User: The target is a type II toxin-antitoxin system RelE/ParE family toxin.

Target sequence: MHFTFSESASRDVKKLPKNIQKRLRTKLRHCQSAAEPLSFGKRLSKHQVATHRFRVGAYRLLVKQTGQELRILRVRHRKDVYKT

Starting antibody Fv, numbered sequentially along each chain: VH: QVQLVQSGAEVKKPGSSVKVSCKASGGKISNSAVSWVRQAPGQGLEWMGWILVYFELANYAQKFQGRVIITADESSNTAYMELNSLKSEDTAVYYCAKAKNKNPGGIPFYPNQGLEIWGQGTMVTVSS VL: DIVLTQTPLSLPVSLGDQASISCRSSQSLLDDDGNTYLHWYLQKPGQSPKLLIYKLSNRASGVPDRFSGSGSGTDFTLKISRVEAEDLGVYFCSQTKQSFPLTFGAGTKLELK

The two are predicted to dock like this:
């Protein structure tokens, strides 16, 4: 399985502190190399678009799985969830 | 504006390896997903893989998994594609390509706007 | 994988003709963001591919307005209103709805009768 980024997620990542970007890189490389990459996230059964949620510290990754592609839709701080 | 310049043509024997370079100018390669696409003589285009340069995340088409290594070096502003265990059917022109960054505030990790910037191509000939 | 089927494989024309090239995808290229991730390239002999149309109908920089793209979720058309000599070559459709893998059609050769 392979991670990709939406345009919105790419903009979200640019706004992150560099240390968080590095943690994201480390996490994604680890998950992508694992035998079961989805085990690092939680399945979302009631979301309209996202299928899974991953965590990097206080940040959440909304992910849509399509076959072998894990597309990151958004990267948001836990506190910003209500600010949309 | 970004330009991609590739290394020169190569003639290789079966079983050997080739490493093609793709140097960017006019912008940083780290802001990019760099794709590698090949074209056998008289044939169509075949995507081999790409690298999210900032994340050092390489993704390979299943056909090339285990034979291809895509890397990048931010300090030299250069991406690389290495293809191992060469066969005669690997004779092709190899291109690097990327999307144009149309959002000054965004990082284009993903070529969802098509591949607008192409290298000139590198002919790799595999013959015994 | 998303399969792209182009028709015709060869399209003989006279200069000044209108030309149409079809691309059909095995899956919808309409994404949840409202964009359709279908692109068109022209490759002239001895040259790298050149992006003509991105995301269904948007012309890339420097592409003349005689080129237009249209279609729906699975059926797409590239039209050239008046073919010029510089338009001869091979046209490829491509999709980026699924980034893994990116796929291309087999190509349509636009050539003189």
């Amino acid at each position: 399985m392979h991670f990709t980024f939406s345009e919105s997620a790419s903009r979200d990542v640019k706004k992150l502190p560099k240390n968080i970007q590095k943690r994201l890189r480390t996490k994604l490389r680890h998950c992508q190399s694992a035998a079961e990459p989805l085990s690092f996230g939680k399945r979302l059964s009631k979301h309209q678009v996202a299928t899974h949620r991953f965590r990097v510290g206080a940040y959440r990754l909304l992910v849509k799985q399509t076959g072998q592609e894990l597309r990151i839709l958004r990267v948001r701080h836990r506190k910003d969830v209500y600010k949309t | 504006q970004v330009q991609l310049v590739q290394s020169g043509a190569e003639v290789k024997k079966p079983g050997s390896s080739v490493k093609v370079s793709c140097k960017a100018s006019g912008g940083k390669i780290s802001n990019s997903a760099v794709s590698w696409v090949r074209q056998a003589p008289g044939q169509g285009l075949e995507w081999m893989g790409w690298i999210l340069v900032y994340f050092e995340l390489a993704n390979y088409a299943q056909k090339f998994q285990g034979r291809v290594i895509i890397t990048a070096d931010e300090s030299s502003n250069t991406a690389y594609m290495e293809l191992n265990s060469l066969k005669s059917e690997d004779t092709a022109v190899y291109y690097c390509a990327k999307a144009k960054n149309k959002n000054p505030g965004g990082i284009p990790f993903y070529p969802n706007q098509g591949l607008e910037i192409w290298g000139q191509g590198t002919m790799v000939t595999v013959s015994s | 994988d998303i399969v792209l089927t182009q028709t015709p494989l060869s399209l003989p024309v006279s200069l000044g003709d209108q030309a149409s090239i079809s691309c059909r995808s095995s899956q919808s290229l309409l994404d949840d963001d409202g964009n359709t991730y279908l692109h068109w390239y022209l490759q002239k002999p001895g040259q790298s591919p050149k992006l003509l149309i991105y995301k269904l109908s948007n012309r890339a920089s420097g592409v003349p307005d005689r080129f237009s793209g249209s279609g729906s979720g699975t059926d797409f058309t590239l039209k050239i209103s008046r073919v010029e000599a510089e338009d001869l070559g091979v046209y490829f459709c491509s999709q980026t709805k699924q980034s893994f893998p990116l796929t291309f059609g087999a190509g349509t050769k636009l050539e003189l009768k």

All structures and binding effects here come from computation rather than experiment.

The first variant has heavy P104D and P108S. What happens?

Advisor: Pro104's backbone hydrogen-bonds to target Lys14, while Pro108 has no lasting contact. The variant ranks better and becomes the template. Asp104 only grazes Lys14 and Ser108 stays free, so contacts explain little, though negative charge may suit the nearby lysine.

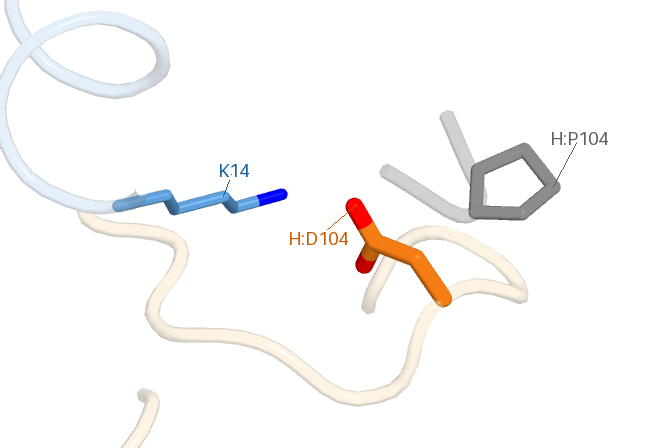
Heavy P104D beside target Lys14, with the old side chain gray, the new orange and target residues blue. Here and below, any dashes link polar atoms that lie close in one sampled model; the text counts only contacts that most of the models share.

User: What about heavy L52I and G106R?

Advisor: Leu52 rests against target Phe5, and Gly106 skims target Lys14. The modelled interface deteriorates. Ile52 scarcely reaches Phe5, Arg106 lies against Lys14, and heavy Gln113 loses its hydrogen bond to target Glu7. Looser packing or charge repulsion could be responsible.

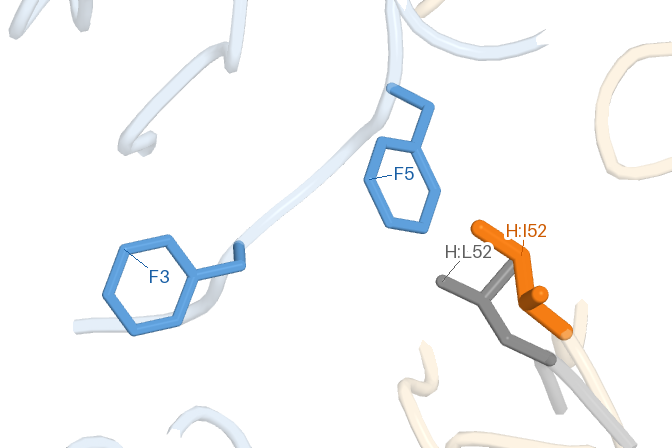
Heavy L52I with target Phe3 and Phe5.

User: And heavy L52M with L57P?

Advisor: Leu52 meets target Phe5, while Leu57 covers target Leu28, Arg29 and Gln32. This ranks far worse, with no reliable binding pose. Proline may distort CDR-H2, though methionine could also contribute.

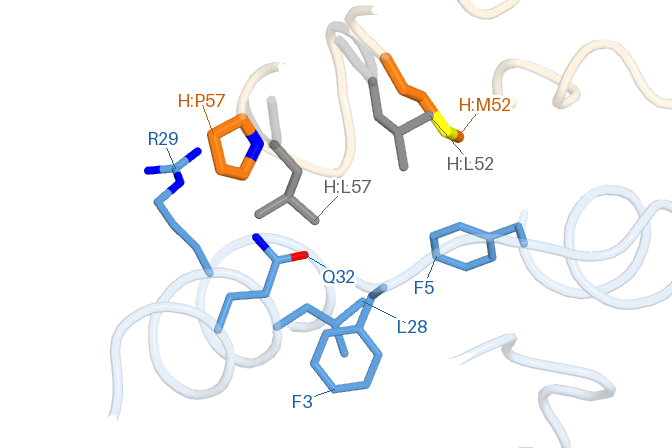
Heavy L57P and L52M with target Phe5, Leu28, Arg29 and Gln32.

User: How do heavy Y54D, N59Y and I107E fare?

Advisor: On the target, Tyr54 contacts Gln21 and Arg25, Asn59 touches His2 and hydrogen-bonds to Gln32, and Ile107 leans on Lys14. The combination is computed to be strongly unfavorable. Asp54 makes a backbone hydrogen bond to Arg25, Tyr59 reaches His2 and Phe3, and Glu107 makes only glancing contacts. Heavy Leu57 and Ala58 both release Gln32, so lost grip on that helix may be the cost.

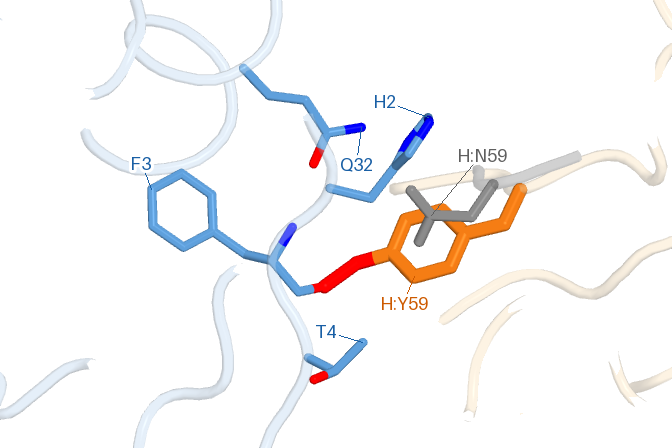
Heavy N59Y with target His2, Phe3, Thr4 and Gln32.

User: What if heavy F55L joins light D31G and S99Y?

Advisor: Phe55 nestles among target Phe5, Leu24, Arg25 and Leu28. Asp31 forms a salt bridge with target Arg71, and Ser99 hydrogen-bonds to target Glu69. The modelled interface deteriorates sharply. Leu55 retains only Phe5, Gly31 loses the bridge, and Tyr99 trades hydrogen bonds for packing. Leucine probably underfills the hydrophobic patch, but all three changes remove interactions.

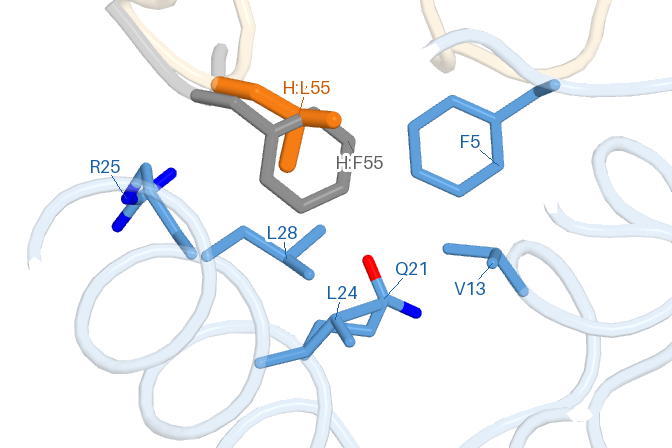
Heavy F55L with target Phe5, Leu24, Arg25 and Leu28.

User: And heavy N59Y with light K97R?

Advisor: Asn59 contacts target His2 and Gln32, while Lys97 brushes target Arg71. The pair ranks worse. Tyr59 adds packing and a hydrogen bond at target Phe3, but heavy Ala58 again loses its bond to Gln32, suggesting that tyrosine displaces the loop. Arg97 also brings positive charge close to Arg71.

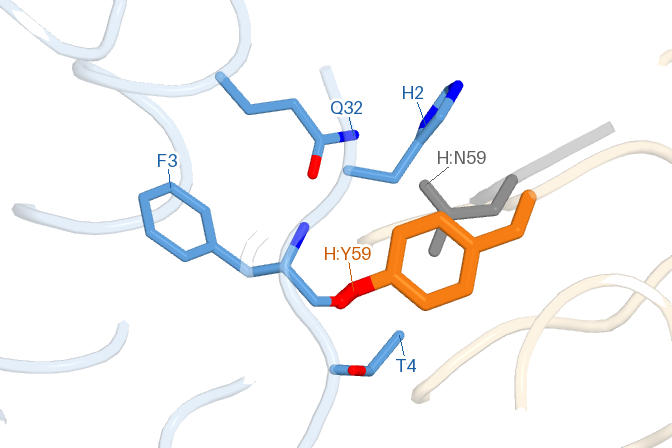
Heavy N59Y with target His2, Phe3 and Gln32.

User: What do heavy F55I, light Y37L and light F100Y do?

Advisor: Phe55 occupies the hydrophobic patch, Tyr37 skims target Glu7, and Phe100 rests on target His2. The result is computed to be very unfavorable. Ile55 keeps only target Phe5, Leu37 loses contact, and Tyr100 adds target Gln68. Light Asp31's salt bridge also breaks. Like leucine, isoleucine seems too small to span the patch.

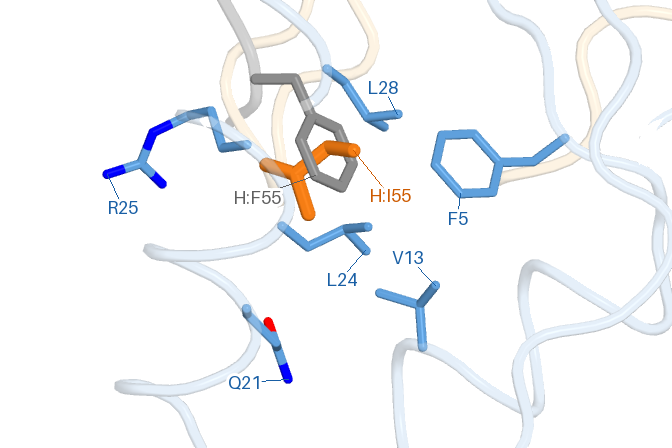
Heavy F55I with target Phe5, Leu24, Arg25 and Leu28.

User: How about heavy Y54L and light F100M?

Advisor: Tyr54 lies against target Gln21 and Arg25, and Phe100 against target His2. The variant ranks about the same, so the template stays. Leu54 makes only faint contacts, Met100 keeps His2, and heavy Phe55 gains target Val13. Both positions appear to tolerate another hydrophobic side chain.

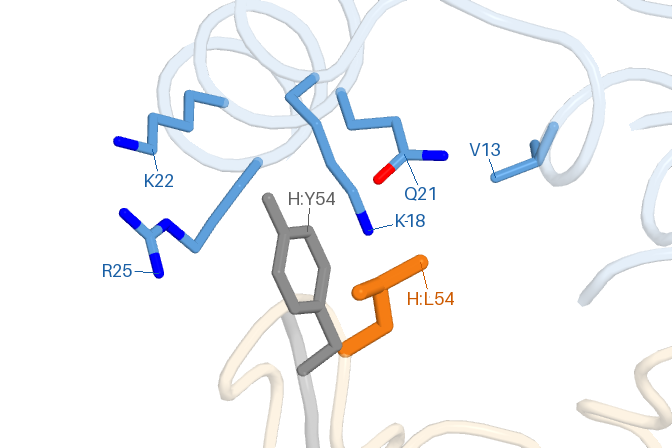
Heavy Y54L with target Val13, Gln21 and Arg25.

User: And heavy A58K with F109Y?

Advisor: Ala58's backbone bonds to target Gln32, and Phe109 contacts target Phe5 and Val13. The modelled interface improves, and both changes enter the template. Lys58 adds a backbone hydrogen bond to target His2, while Tyr109 sits against Phe5 and target Ser10. The extra bond or the repositioned ring might account for it.

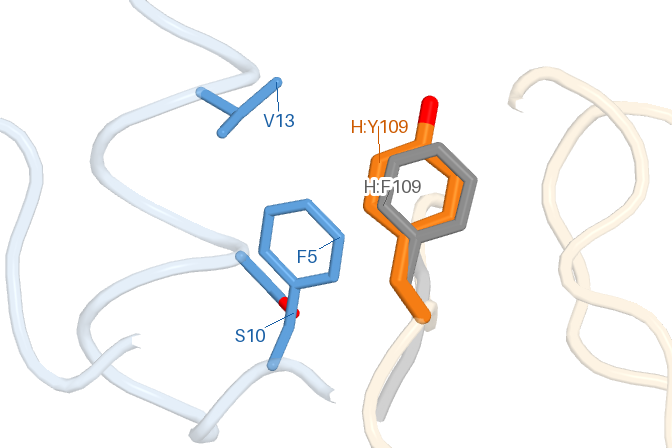
Heavy F109Y with target Phe5, Ser10 and Val13.

User: What comes of heavy Y54Q and light S99D?

Advisor: Tyr54 contacts target Gln21 and Arg25. Ser99 touches target Thr4 and hydrogen-bonds to target Glu69 and Arg71. This ranks much worse, and its pose is uncertain. Asp99 might repel Glu69, and Gln54 offers less hydrophobic surface.

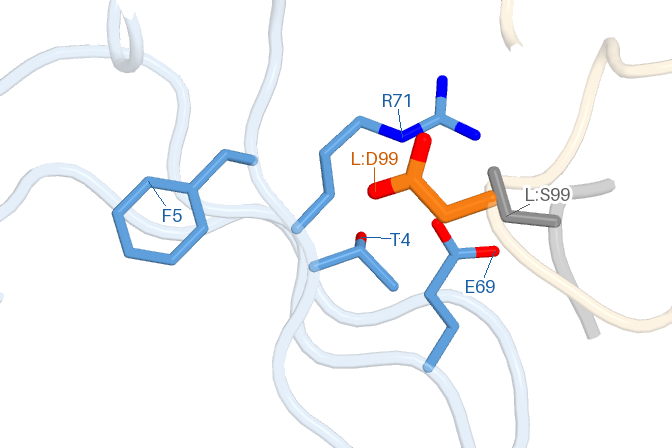
Light S99D, overlaid on the template's pose, with target Thr4, Glu69 and Arg71.

User: What about heavy N31D, Y54F and I107S?

Advisor: Asn31 has no stable contact, Tyr54 meets target Gln21 and Arg25, and Ile107 meets target Lys14. The trio is computed to be favorable and becomes the template. Heavy Asp31 forms a salt bridge with Lys14, while heavy Asp104 switches from Lys14 to target Arg11. Phe54 adds target Lys22 and a backbone bond to Arg25. Ser107 only grazes target Ser10, and heavy Tyr109 takes over packing against Lys14. Pairing both basic residues plausibly helps, though no change is isolated.

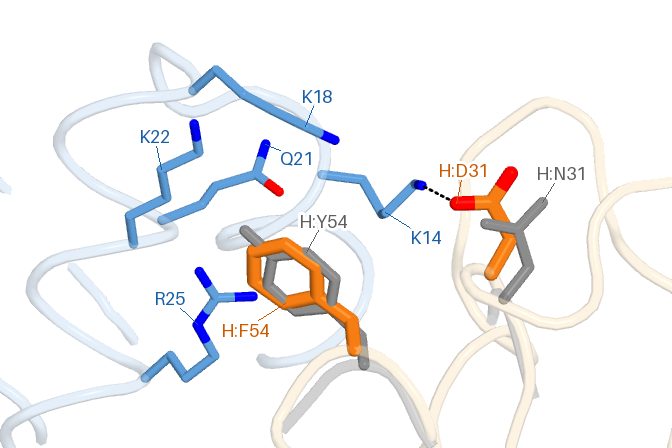
Heavy Y54F and N31D with target Lys14, Gln21, Lys22 and Arg25.

User: And heavy F55E, Y109S and Y110Q?

Advisor: Phe55 fills its patch, Tyr109 spans target Phe5, Ser10, Val13 and Lys14, and Tyr110 brushes Phe5. The modelled interface deteriorates severely, leaving no dependable pose. Replacing three rings with polar groups probably dismantles the hydrophobic core.

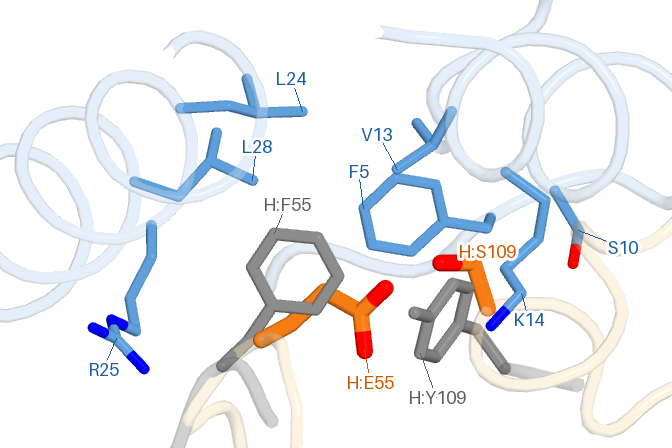
Heavy F55E and Y109S, overlaid on the template's pose, with target Phe5, Val13, Leu24 and Leu28.

User: How do heavy E56G, heavy P111V and light L102Q fare?

Advisor: Glu56 engages target Arg29 through packing, a salt bridge and a backbone bond. Pro111 and Leu102 have no persistent target contacts. The variant ranks better, making it the template. Gly56 hardly reaches Arg29, and Val111 and Gln102 remain free. Light Ser99 gains a bond to target Arg71 and light Phe100 reaches target Gln68, but the contacts offer no clear explanation.

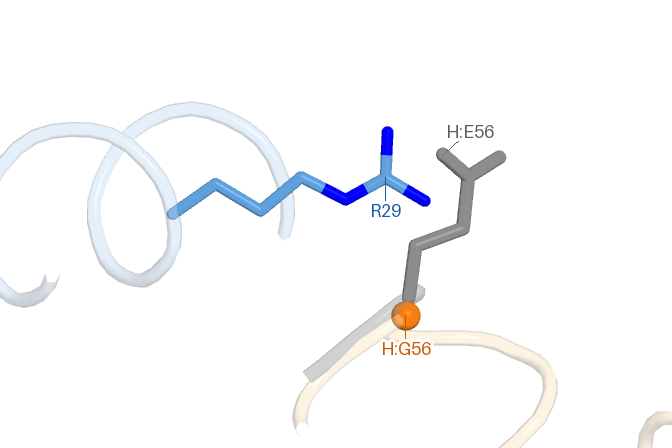
Heavy E56G beside target Arg29.

User: What about heavy F55D and L57V?

Advisor: Phe55 holds its patch and bonds through its backbone to target Arg29, while Leu57 covers target Leu28 and Arg29. The pair is computed to be highly unfavorable, with no trustworthy pose. Aspartate likely suits the greasy patch poorly, and valine has a shorter reach.

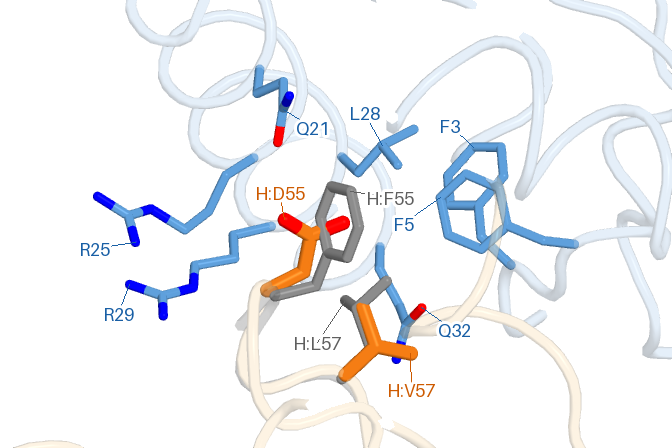
Heavy F55D and L57V, overlaid on the template's pose, with target Phe5, Arg25, Leu28 and Arg29.

User: And heavy N59D, D104S and Y110R?

Advisor: Asn59 hydrogen-bonds to target His2, Asp104 pairs with target Arg11, and Tyr110 lies against target Ser6 and Glu7. This ranks worse. Asp59 keeps His2, but Ser104 loses Arg11. Arg110 forms a salt bridge with Glu7 as heavy Lys102 loses its own, so the new bridge seems merely to replace one while another disappears.

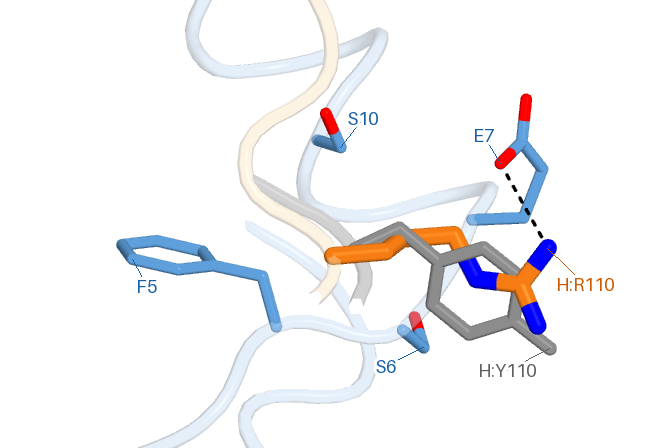
Heavy Y110R with target Ser6 and Glu7.

User: Which design is best overall?

Advisor: The template that adds heavy E56G, heavy P111V and light L102Q to the earlier accepted changes. It ranks far better than the start, with a confidently predicted interface.

Its sequence: VH: QVQLVQSGAEVKKPGSSVKVSCKASGGKISDSAVSWVRQAPGQGLEWMGWILVFFGLKNYAQKFQGRVIITADESSNTAYMELNSLKSEDTAVYYCAKAKNKNDGGSSYYVNQGLEIWGQGTMVTVSS VL: DIVLTQTPLSLPVSLGDQASISCRSSQSLLDDDGNTYLHWYLQKPGQSPKLLIYKLSNRASGVPDRFSGSGSGTDFTLKISRVEAEDLGVYFCSQTKQSFPQTFGAGTKLELK

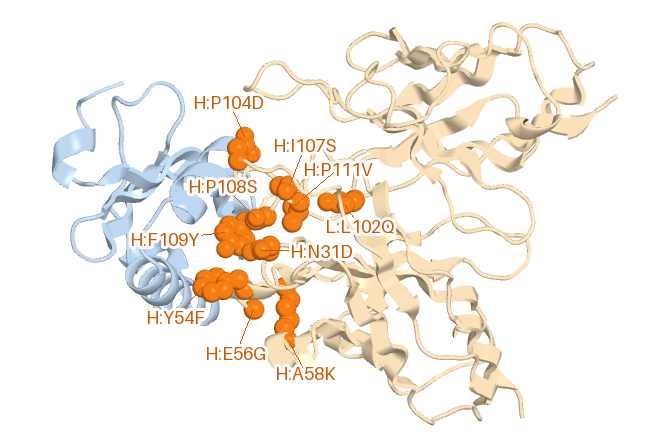
The final complex, target pale blue and binder pale orange, with side chains that differ from the start as orange spheres.

User: What does this target want from a binder?

Advisor: The predictions favor a hydrophobic core on target Phe5, Val13, Leu24 and Leu28, supplied by heavy Leu52, Phe55, Leu57 and Tyr109. Every variant replacing Phe55 ranks far worse, although each carries other changes. Heavy position 54 appears to prefer a hydrophobic side chain, with phenylalanine in the best design.

Around that core, they favor complementary charges: heavy Asp31 and Asp104 for target Lys14 and Arg11, heavy Lys102 for target Glu7, and light Asp31 and Asp32 for target Arg71 and Lys64. Small polar residues suit heavy 59, beside target His2, and light 99, where serine bonds to target Glu69 and Arg71. Light Phe100 adds packing nearby.

They argue against shrinking or charging the core, proline at heavy 57, tyrosine at heavy 59 or light 99, and arginine beside target Lys14 or Arg71. Because changes always come in groups, these preferences remain inferences.